An antibody Fv against a Halobacteriales restriction endonuclease

The starting design is an antibody Fv that sits against a mostly helical face of a restriction endonuclease from Halobacteriales. The target sequence may represent one domain of the enzyme. All structures and effects described here come from calculations on the interface, and none from experiment.

Target: MDVVGHADEHFVAVELEWRRADPVNNTAKLLYYVDEGELDDYDRISVFQVFTGYYDLASGGISSKREIAEFVGDVAADSFSQVSFSPVTFGLEPPKRGGEWPEEWEAVAEETVEKIVRRV

Starting design: VH: EVQLVESGGGLVQPGGSLRLSCAASGFNVRYIPMHWVRQAPGKGLEWVASILPLINFAYYADSVKGRFTISADTSKNTAYLQMNSLRAEDTAVYYCARNGDVFDDDLFNTIVYWGQGTLVTVSS VL: DIQMTQSPSSLSASVGDRVTITCRASQDIDDDLAWYQQKPGKAPKLLIYSASSLQSGVPSRFSGSRSGTDFTLTISSLQPEDFATYYCQQDYDFPSPITFGQGTKVEIK

Modelled complex:
Amino acid sequence: MDVVGHADEHFVAVELEWRRADPVNNTAKLLYYVDEGELDDYDRISVFQVFTGYYDLASGGISSKREIAEFVGDVAADSFSQVSFSPVTFGLEPPKRGGEWPEEWEAVAEETVEKIVRRV
Amino acid sequence: EVQLVESGGGLVQPGGSLRLSCAASGFNVRYIPMHWVRQAPGKGLEWVASILPLINFAYYADSVKGRFTISADTSKNTAYLQMNSLRAEDTAVYYCARNGDVFDDDLFNTIVYWGQGTLVTVSS
Amino acid sequence: DIQMTQSPSSLSASVGDRVTITCRASQDIDDDLAWYQQKPGKAPKLLIYSASSLQSGVPSRFSGSRSGTDFTLTISSLQPEDFATYYCQQDYDFPSPITFGQGTKVEIK
């Protein structure tokens, strides 16, 4: 998990999905920890998966990799009632190898944090 | 040491049923994607079915949907393939296989370990 | 479904030859391709994962590469123990079907 926080019995994790080919692996790791009792002190576990524009289709939909991650999250939430998975869009496409982030990345990052905070 | 040992193969008539078992050791089946892959005599490898035991999610090749069921019993650390309505074209060596460890970011989505295989012959 | 077209179906080569086997995916699969070696009567063995990464314990004469949807397994100097059938395999689009190439039989002259 890339960023974690908690308040009372609510564990919040933020996973950054820049160009990872396998968001499903992050879900499997979390469920391993939940199943092993590592998070038993919490009543609620909220996972925010932050997907960059890499996962957006030019046609206006979302990529199959993101759709699959959301599907696995939904199935996992049915099996682990204290766990929720929420997709969040980071509104910039990451640069390809050796490139630089677009100039407005800080503003987009602040907007993304606000989306997460409103949903906690 | 990771080991996968298949059993339950044999001769069966068309329309019959068999249950294959894959006894696992050296890891916990609950956390690892498990697969059945078959190979007809003299032919290539064909994926049959996979299961993610942690979330009880299974998926199948079109050629076996509705006839085969993959399952896992985590208390016995064993995966199964229930094969019903068997046909001559199901004759093959059936391999049990698993992916890399859940914490191996490089190999988690790759089939890494294979059993020795068990032969299923469907013949009248 | 994602089809993997593997070529050639068989080849014969001498010890020391450079051998190249190709797989073409029917769509973009990123680097989600593995190569397996299978000797007669044995289970497959992983050689290459993520298109180009060498599995632990595999000799360095094996290498993998990608150009778009074309993937290549190369054996830089063929050895007698490399007599086997080679398969590519993709798993790009879970829970879409996993698919293998049809295999390439390598025979040593």

Numbering runs sequentially along each chain and follows no antibody scheme. Heavy-chain Val102, Phe103 and Phe108 in CDR-H3 lie along the target helix that carries Asn25, Ala28, Lys29, Tyr32 and Tyr33, while heavy-chain Arg30 and Tyr31 reach target Asp35. CDR-H2 covers hydrophobic target residues, including Leu31, Phe71 and Val75. Light-chain Asp32 pairs with target Lys65, and CDR-L3 meets target Ser64, Ile68 and Val72. Each step mutates the running best, initially this design, and is compared with it.

The first step combines heavy-chain Asp105Ile and Asn109Gln in CDR-H3, and predicted binding is weaker. Before the change, Asp105 forms a salt bridge with target Lys29, and Asn109 hydrogen-bonds to target Asp22. Isoleucine cannot pair with a charge, which may matter, but the variant has no reliably modelled placement and the two effects cannot be separated.

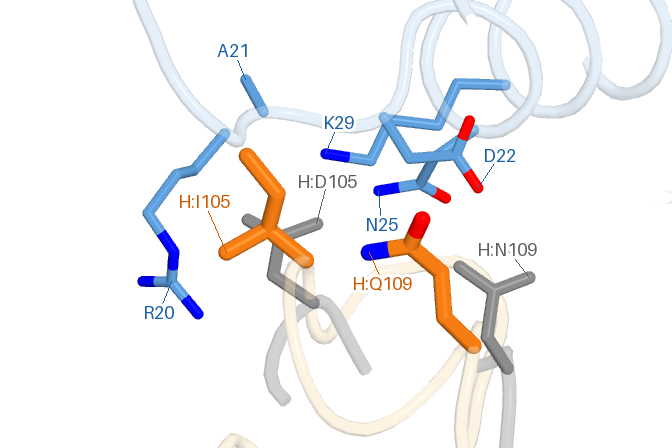
Heavy-chain Asp105Ile and Asn109Gln near target Arg20, Asp22 and Lys29, with old side chains in gray, new ones in orange and target residues in blue. These views use one predicted model apiece and draw its polar contacts as dashes; the text follows the consensus of the predictions, so the two can differ.

Heavy-chain Leu54Ile, in CDR-H2, is favored by the calculation and becomes the running best. Leucine lies against target Leu31 and Asp35, whereas isoleucine keeps Leu31 and trades the aspartate for target Phe80. Branching closer to the backbone seems to give this hydrophobic side chain better-matched neighbors.

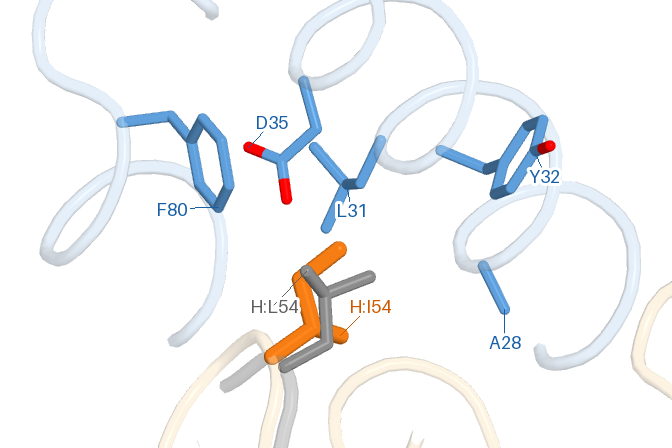
Heavy-chain Leu54Ile with target Leu31, Asp35 and Phe80.

With heavy-chain Arg30Asn and Phe103Ile plus light-chain Tyr92Trp and Asp93Ala, the design is less likely to bind, by the model. All these sites touch the target beforehand. Arg30 pairs with target Asp35, Phe103 rests on target Lys29, Tyr32 and Tyr33, and the light-chain pair holds target Ser64, Lys65 and Ile68. The model cannot place the variant with confidence, so no single mutation can be blamed.

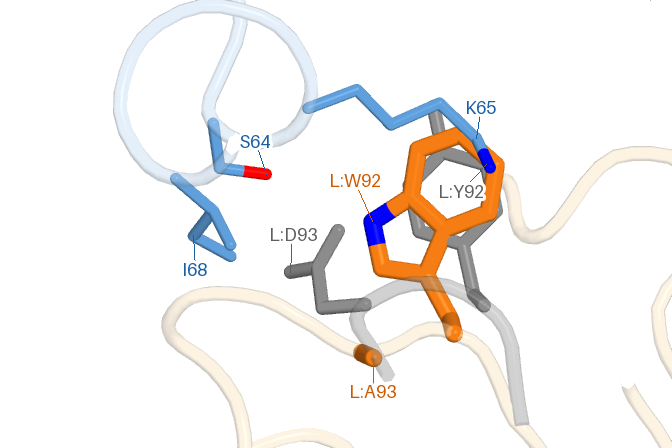
Light-chain Tyr92Trp and Asp93Ala, laid onto the earlier design's pose, beside target Ser64, Lys65 and Ile68.

Next come heavy-chain Val102Leu and light-chain Pro95Gly, and predicted binding is stronger. Leucine keeps valine's contacts with target Ala28 and Lys29 and is long enough to reach target Tyr32. Glycine gives up proline's packing against target Ile68 and Val72, though it may let CDR-L3 relax. Either could account for the gain, and both are carried forward.

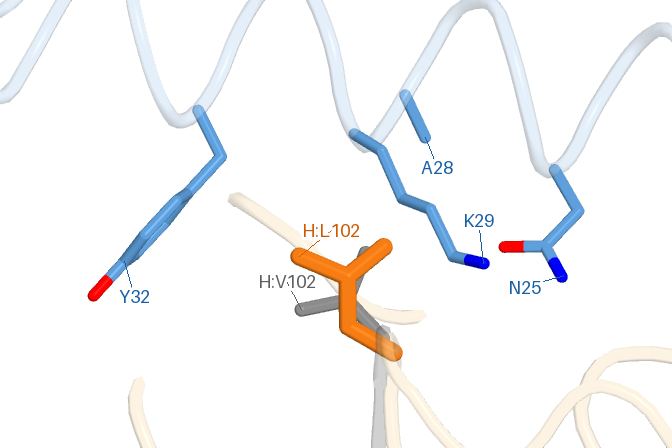
Heavy-chain Val102Leu with target Ala28, Lys29 and Tyr32.

Light-chain Asp31Trp, in CDR-L1, leaves predicted binding about the same. A salt bridge with target Arg20 gives way to a glancing contact from the tryptophan ring, suggesting that this charge pair contributes little. Aspartate stays.

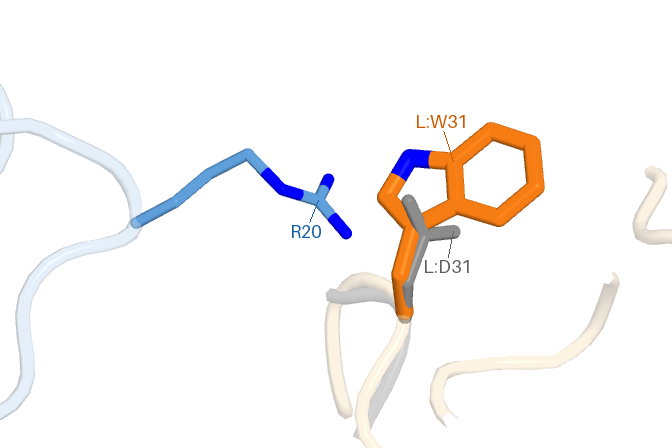
Light-chain Asp31Trp beside target Arg20.

Heavy-chain Asn99Ser makes the design more likely to bind, by the model, and joins the running best. Neither residue has a lasting contact with the target from this spot at the base of CDR-H3. Elsewhere, the heavy-chain Leu102 backbone gains a hydrogen bond to target Asn25, heavy-chain Phe108 settles against target Ala28, and light-chain Asp93 pairs with target Lys65. The smaller side chain may act indirectly, by letting the loop seat better.

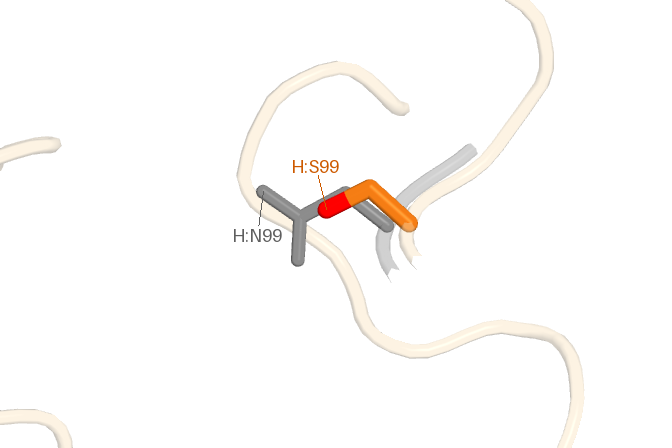
Heavy-chain Asn99Ser, with no target residue near enough to draw.

The calculation is indifferent to heavy-chain Asn109Ser, which is not kept. Asparagine by now only grazes target Asp22, and serine makes a hydrogen bond to it. Such a bond may do little more than replace one with water.

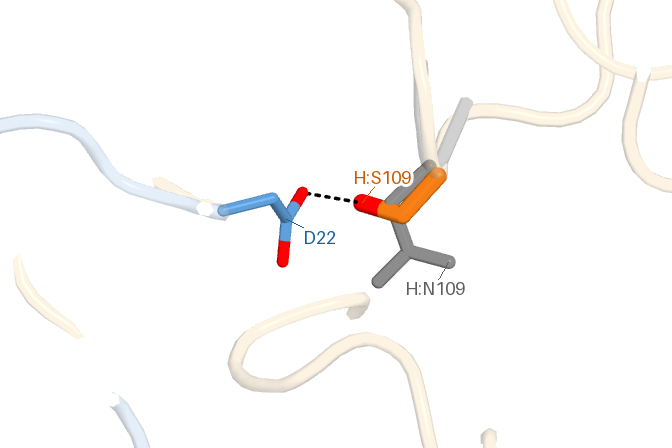
Heavy-chain Asn109Ser beside target Asp22.

Pairing heavy-chain Val29Ile with Asn109Ser also leaves predicted binding essentially level. Serine again bonds to target Asp22, while position 29 in CDR-H1 stays clear of the target with either side chain. The running best is unchanged.

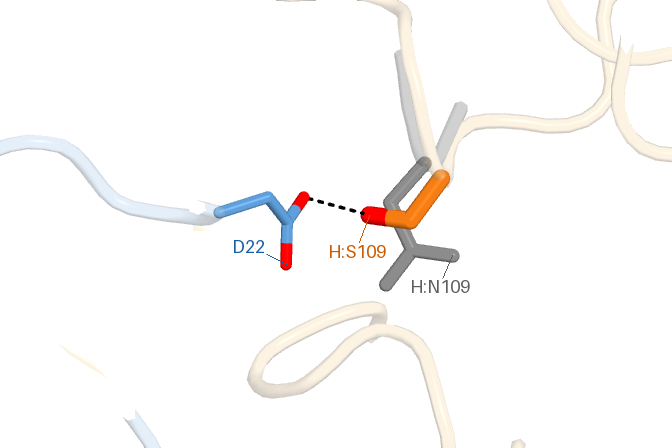
Heavy-chain Asn109Ser, from the paired variant, with target Asp22.

On its own, heavy-chain Val29Ile is neither favored nor disfavored by the calculation. The extra carbon brings no contact with the target, and the mutation is not adopted at this step.

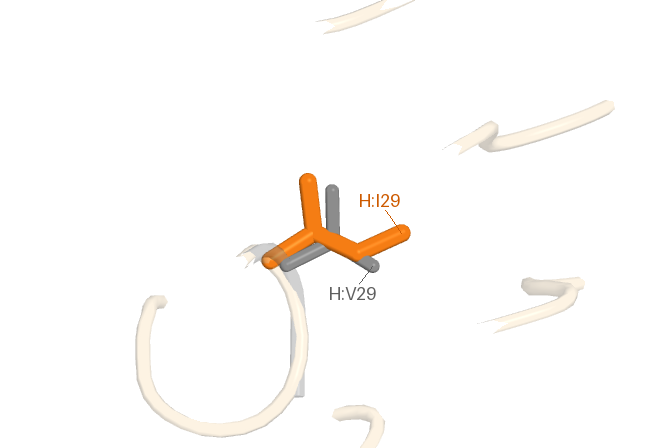
Heavy-chain Val29Ile, with no target residue within drawing range.

Heavy-chain Asn109Gly is about as likely to bind as the running best, by the model, and is set aside. Glycine brushes target Asp22 much as asparagine does, and light-chain Asp93 moves against target Ser64 and Lys65. Position 109 appears to need no particular side chain.

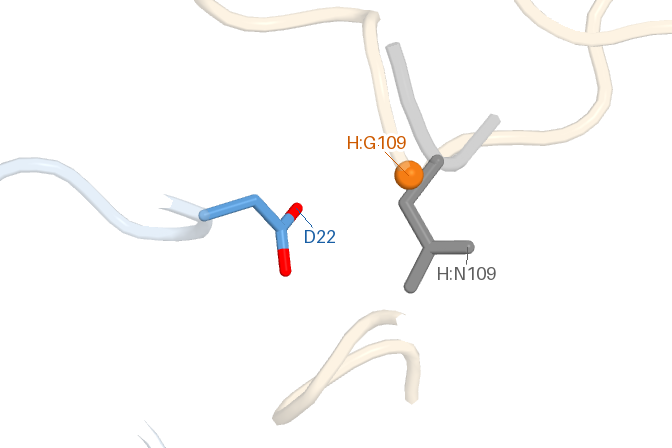
Heavy-chain Asn109Gly beside target Asp22.

For heavy-chain Leu52Tyr together with Asp105Gln, predicted binding hardly changes. Tyrosine in CDR-H2 presses on target Ala28, which leucine only skims. Glutamine replaces aspartate's salt bridges to target Arg20 and Lys29 with a hydrogen bond to Arg20. Heavy-chain Tyr31 gains target Glu36, while heavy-chain Phe57 loses target Val72. Gains and losses may cancel, and neither mutation is kept.

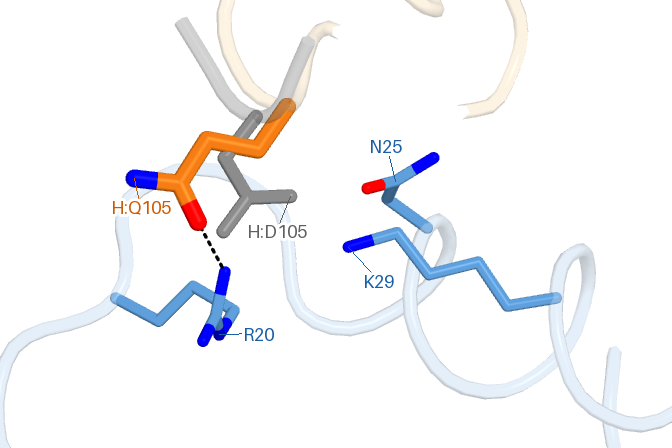
Heavy-chain Asp105Gln with target Arg20, Asn25 and Lys29.

Heavy-chain Leu102Phe with Phe108Glu is strongly disfavored by the calculation. Phenylalanine at 102 retains leucine's packing partners, but heavy-chain Phe103 loses target Lys29. At 108, a ring spread over target Asp22, Val24, Asn25 and Ala28 becomes a carboxylate that hydrogen-bonds to Asn25 and the Asp22 backbone. Those bonds probably cannot repay the loss of hydrophobic cover and the cost of placing a charge near an aspartate, although crowding at 102 may also contribute.

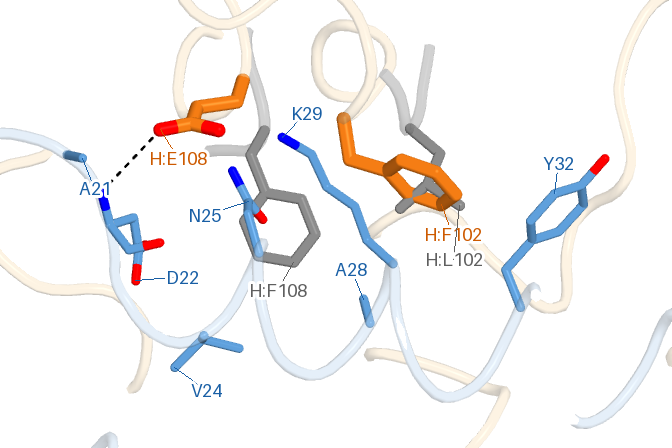
Heavy-chain Leu102Phe and Phe108Glu with target Asp22, Val24, Asn25, Ala28, Lys29 and Tyr32.

The next step brings together heavy-chain Val29Ile and Asp106Gly with light-chain Ser53Thr and Asp93Ala. Predicted binding is stronger, and all are carried forward. Only light-chain position 93 touches the target. Aspartate there hydrogen-bonds to target Ser64, pairs with target Lys65 and contacts target Ile68, whereas alanine simply fits against Ser64 and Lys65. Light-chain Asp30 also comes to rest on target Tyr54. A small neutral residue may allow a closer approach, but the gain belongs to the set, of which only Val29Ile has been tested alone, with no clear effect.

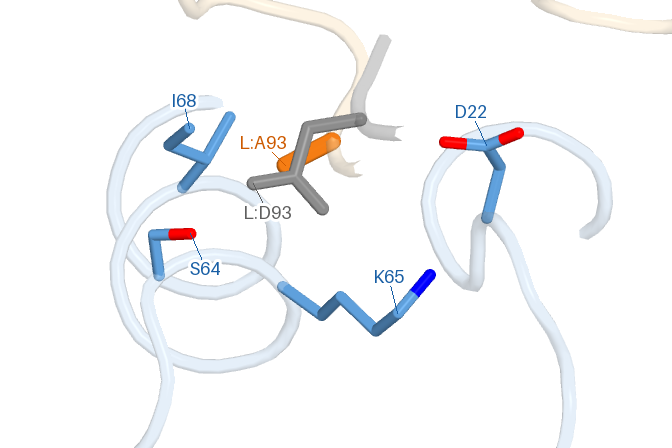
Light-chain Asp93Ala with target Ser64, Lys65 and Ile68.

Heavy-chain Leu102Glu leaves the design less likely to bind, by the model. The backbone hydrogen bond to target Asn25 survives, but the packing against target Ala28, Lys29 and Tyr32 disappears. Heavy-chain Phe103 also loses target Tyr33, and heavy-chain Asp105 loses its salt bridge with target Lys29. Despite the nearby lysine, this site seems to call for a nonpolar side chain.

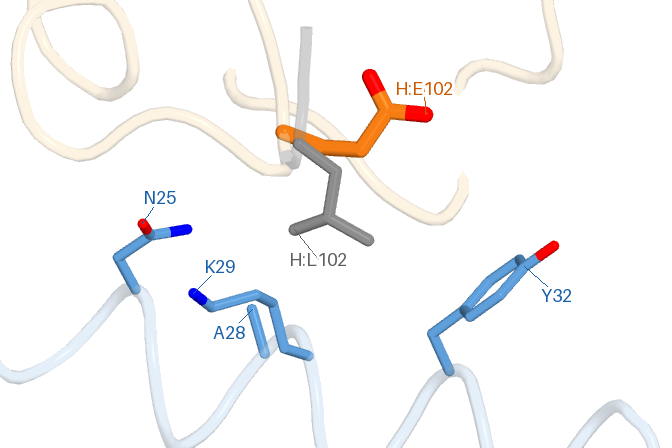
Heavy-chain Leu102Glu with target Asn25, Ala28, Lys29 and Tyr32.

Predicted binding is weaker with light-chain Tyr92Ser. Tyrosine lies against target Lys65 and hydrogen-bonds to it through the backbone, while serine makes only faint contact. Light-chain Asp30 slips off target Tyr54, and light-chain Ala93 off target Ser64. The ring probably helps brace this side of the interface.

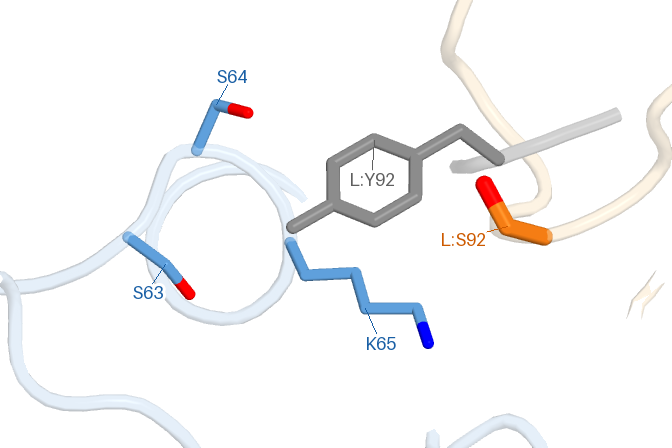
Light-chain Tyr92Ser beside target Ser63, Ser64 and Lys65.

The calculation disfavors heavy-chain Asp104Asn combined with light-chain Ala93Tyr. Position 104 stays at the fringe of target Asn25 in both forms. Tyrosine adds target Ile68 to alanine's contacts, but light-chain Tyr92 loses its backbone bond to target Lys65, and heavy-chain Phe108 leaves target Asp22. The bulky ring may displace its neighbors, though the lost charge at 104 could matter too.

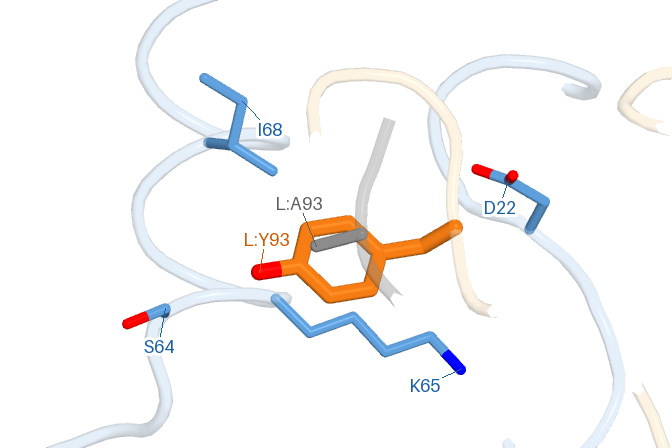
Light-chain Ala93Tyr with target Ser64, Lys65 and Ile68.

With heavy-chain Arg30Gly and Leu102Tyr, predicted binding is much weaker. Glycine removes the salt bridge to target Asp35. Tyrosine keeps the backbone bond to target Asn25 but none of leucine's packing, and heavy-chain Phe103 and Asp105 lose target Tyr33 and Lys29, respectively. The pattern resembles that of Leu102Glu, which suggests a poor fit at 102, but the drop cannot be divided between the mutations.

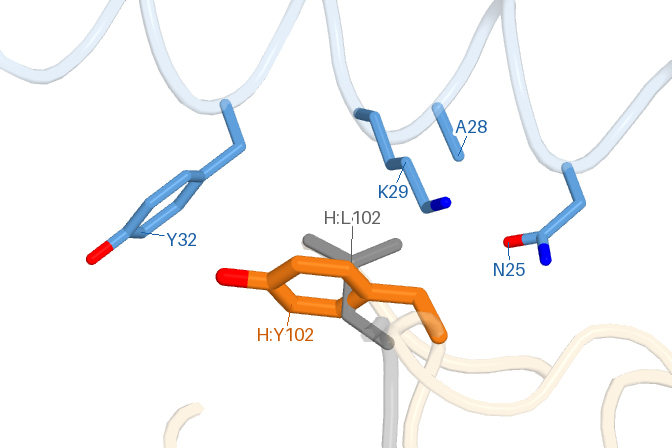
Heavy-chain Leu102Tyr with target Asn25, Ala28, Lys29 and Tyr32.

The best design overall carries heavy-chain Val29Ile, Leu54Ile, Asn99Ser, Val102Leu and Asp106Gly, with light-chain Ser53Thr, Asp93Ala and Pro95Gly. Its predicted binding is much stronger than that of the starting design, and its interface is modelled with confidence.

Final design: VH: EVQLVESGGGLVQPGGSLRLSCAASGFNIRYIPMHWVRQAPGKGLEWVASILPIINFAYYADSVKGRFTISADTSKNTAYLQMNSLRAEDTAVYYCARSGDLFDDGLFNTIVYWGQGTLVTVSS VL: DIQMTQSPSSLSASVGDRVTITCRASQDIDDDLAWYQQKPGKAPKLLIYSASTLQSGVPSRFSGSRSGTDFTLTISSLQPEDFATYYCQQDYAFGSPITFGQGTKVEIK

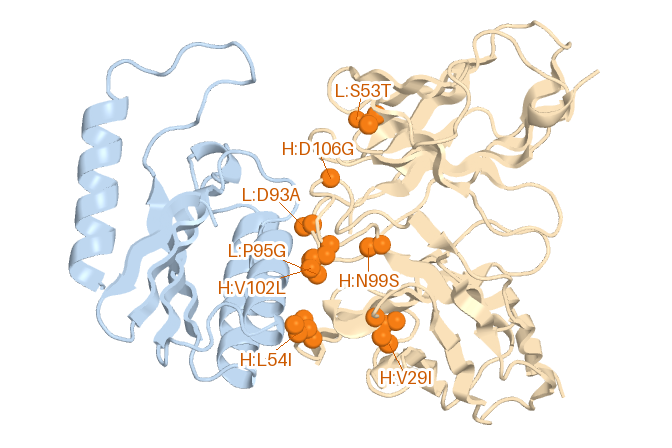
The final complex, with the target in pale blue, the binder in pale orange and side chains that differ from the start as orange spheres.

Against this target, the predictions favor hydrophobic cover from CDR-H3 along the helix running from target Val24 to Tyr33. That means a medium aliphatic side chain, leucine, at heavy-chain 102, with phenylalanines retained at 103 and 108 and a small serine at 99 to support the loop. In CDR-H2, they favor isoleucine at heavy-chain 54 against target Leu31 and Phe80, with heavy-chain Ile55 and Phe57 covering the helix that bears target Phe71 and Val75. Around target Lys65, they favor tyrosine at light-chain 92, and the best design has a small alanine beside it.

The retained charge pairs join heavy-chain Arg30 to target Asp35, heavy-chain Asp105 to target Arg20 and Lys29, and light-chain Asp32 to target Lys65, though none is tested alone. Heavy-chain 109 and light-chain 31 appear tolerant of change. The calculations argue against glutamate at heavy-chain 102 and against shrinking light-chain Tyr92 to serine. Less certainly, because the evidence comes from combined mutations, they also argue against an aromatic ring at heavy-chain 102 or light-chain 93, an acid at heavy-chain 108, and removing heavy-chain Arg30.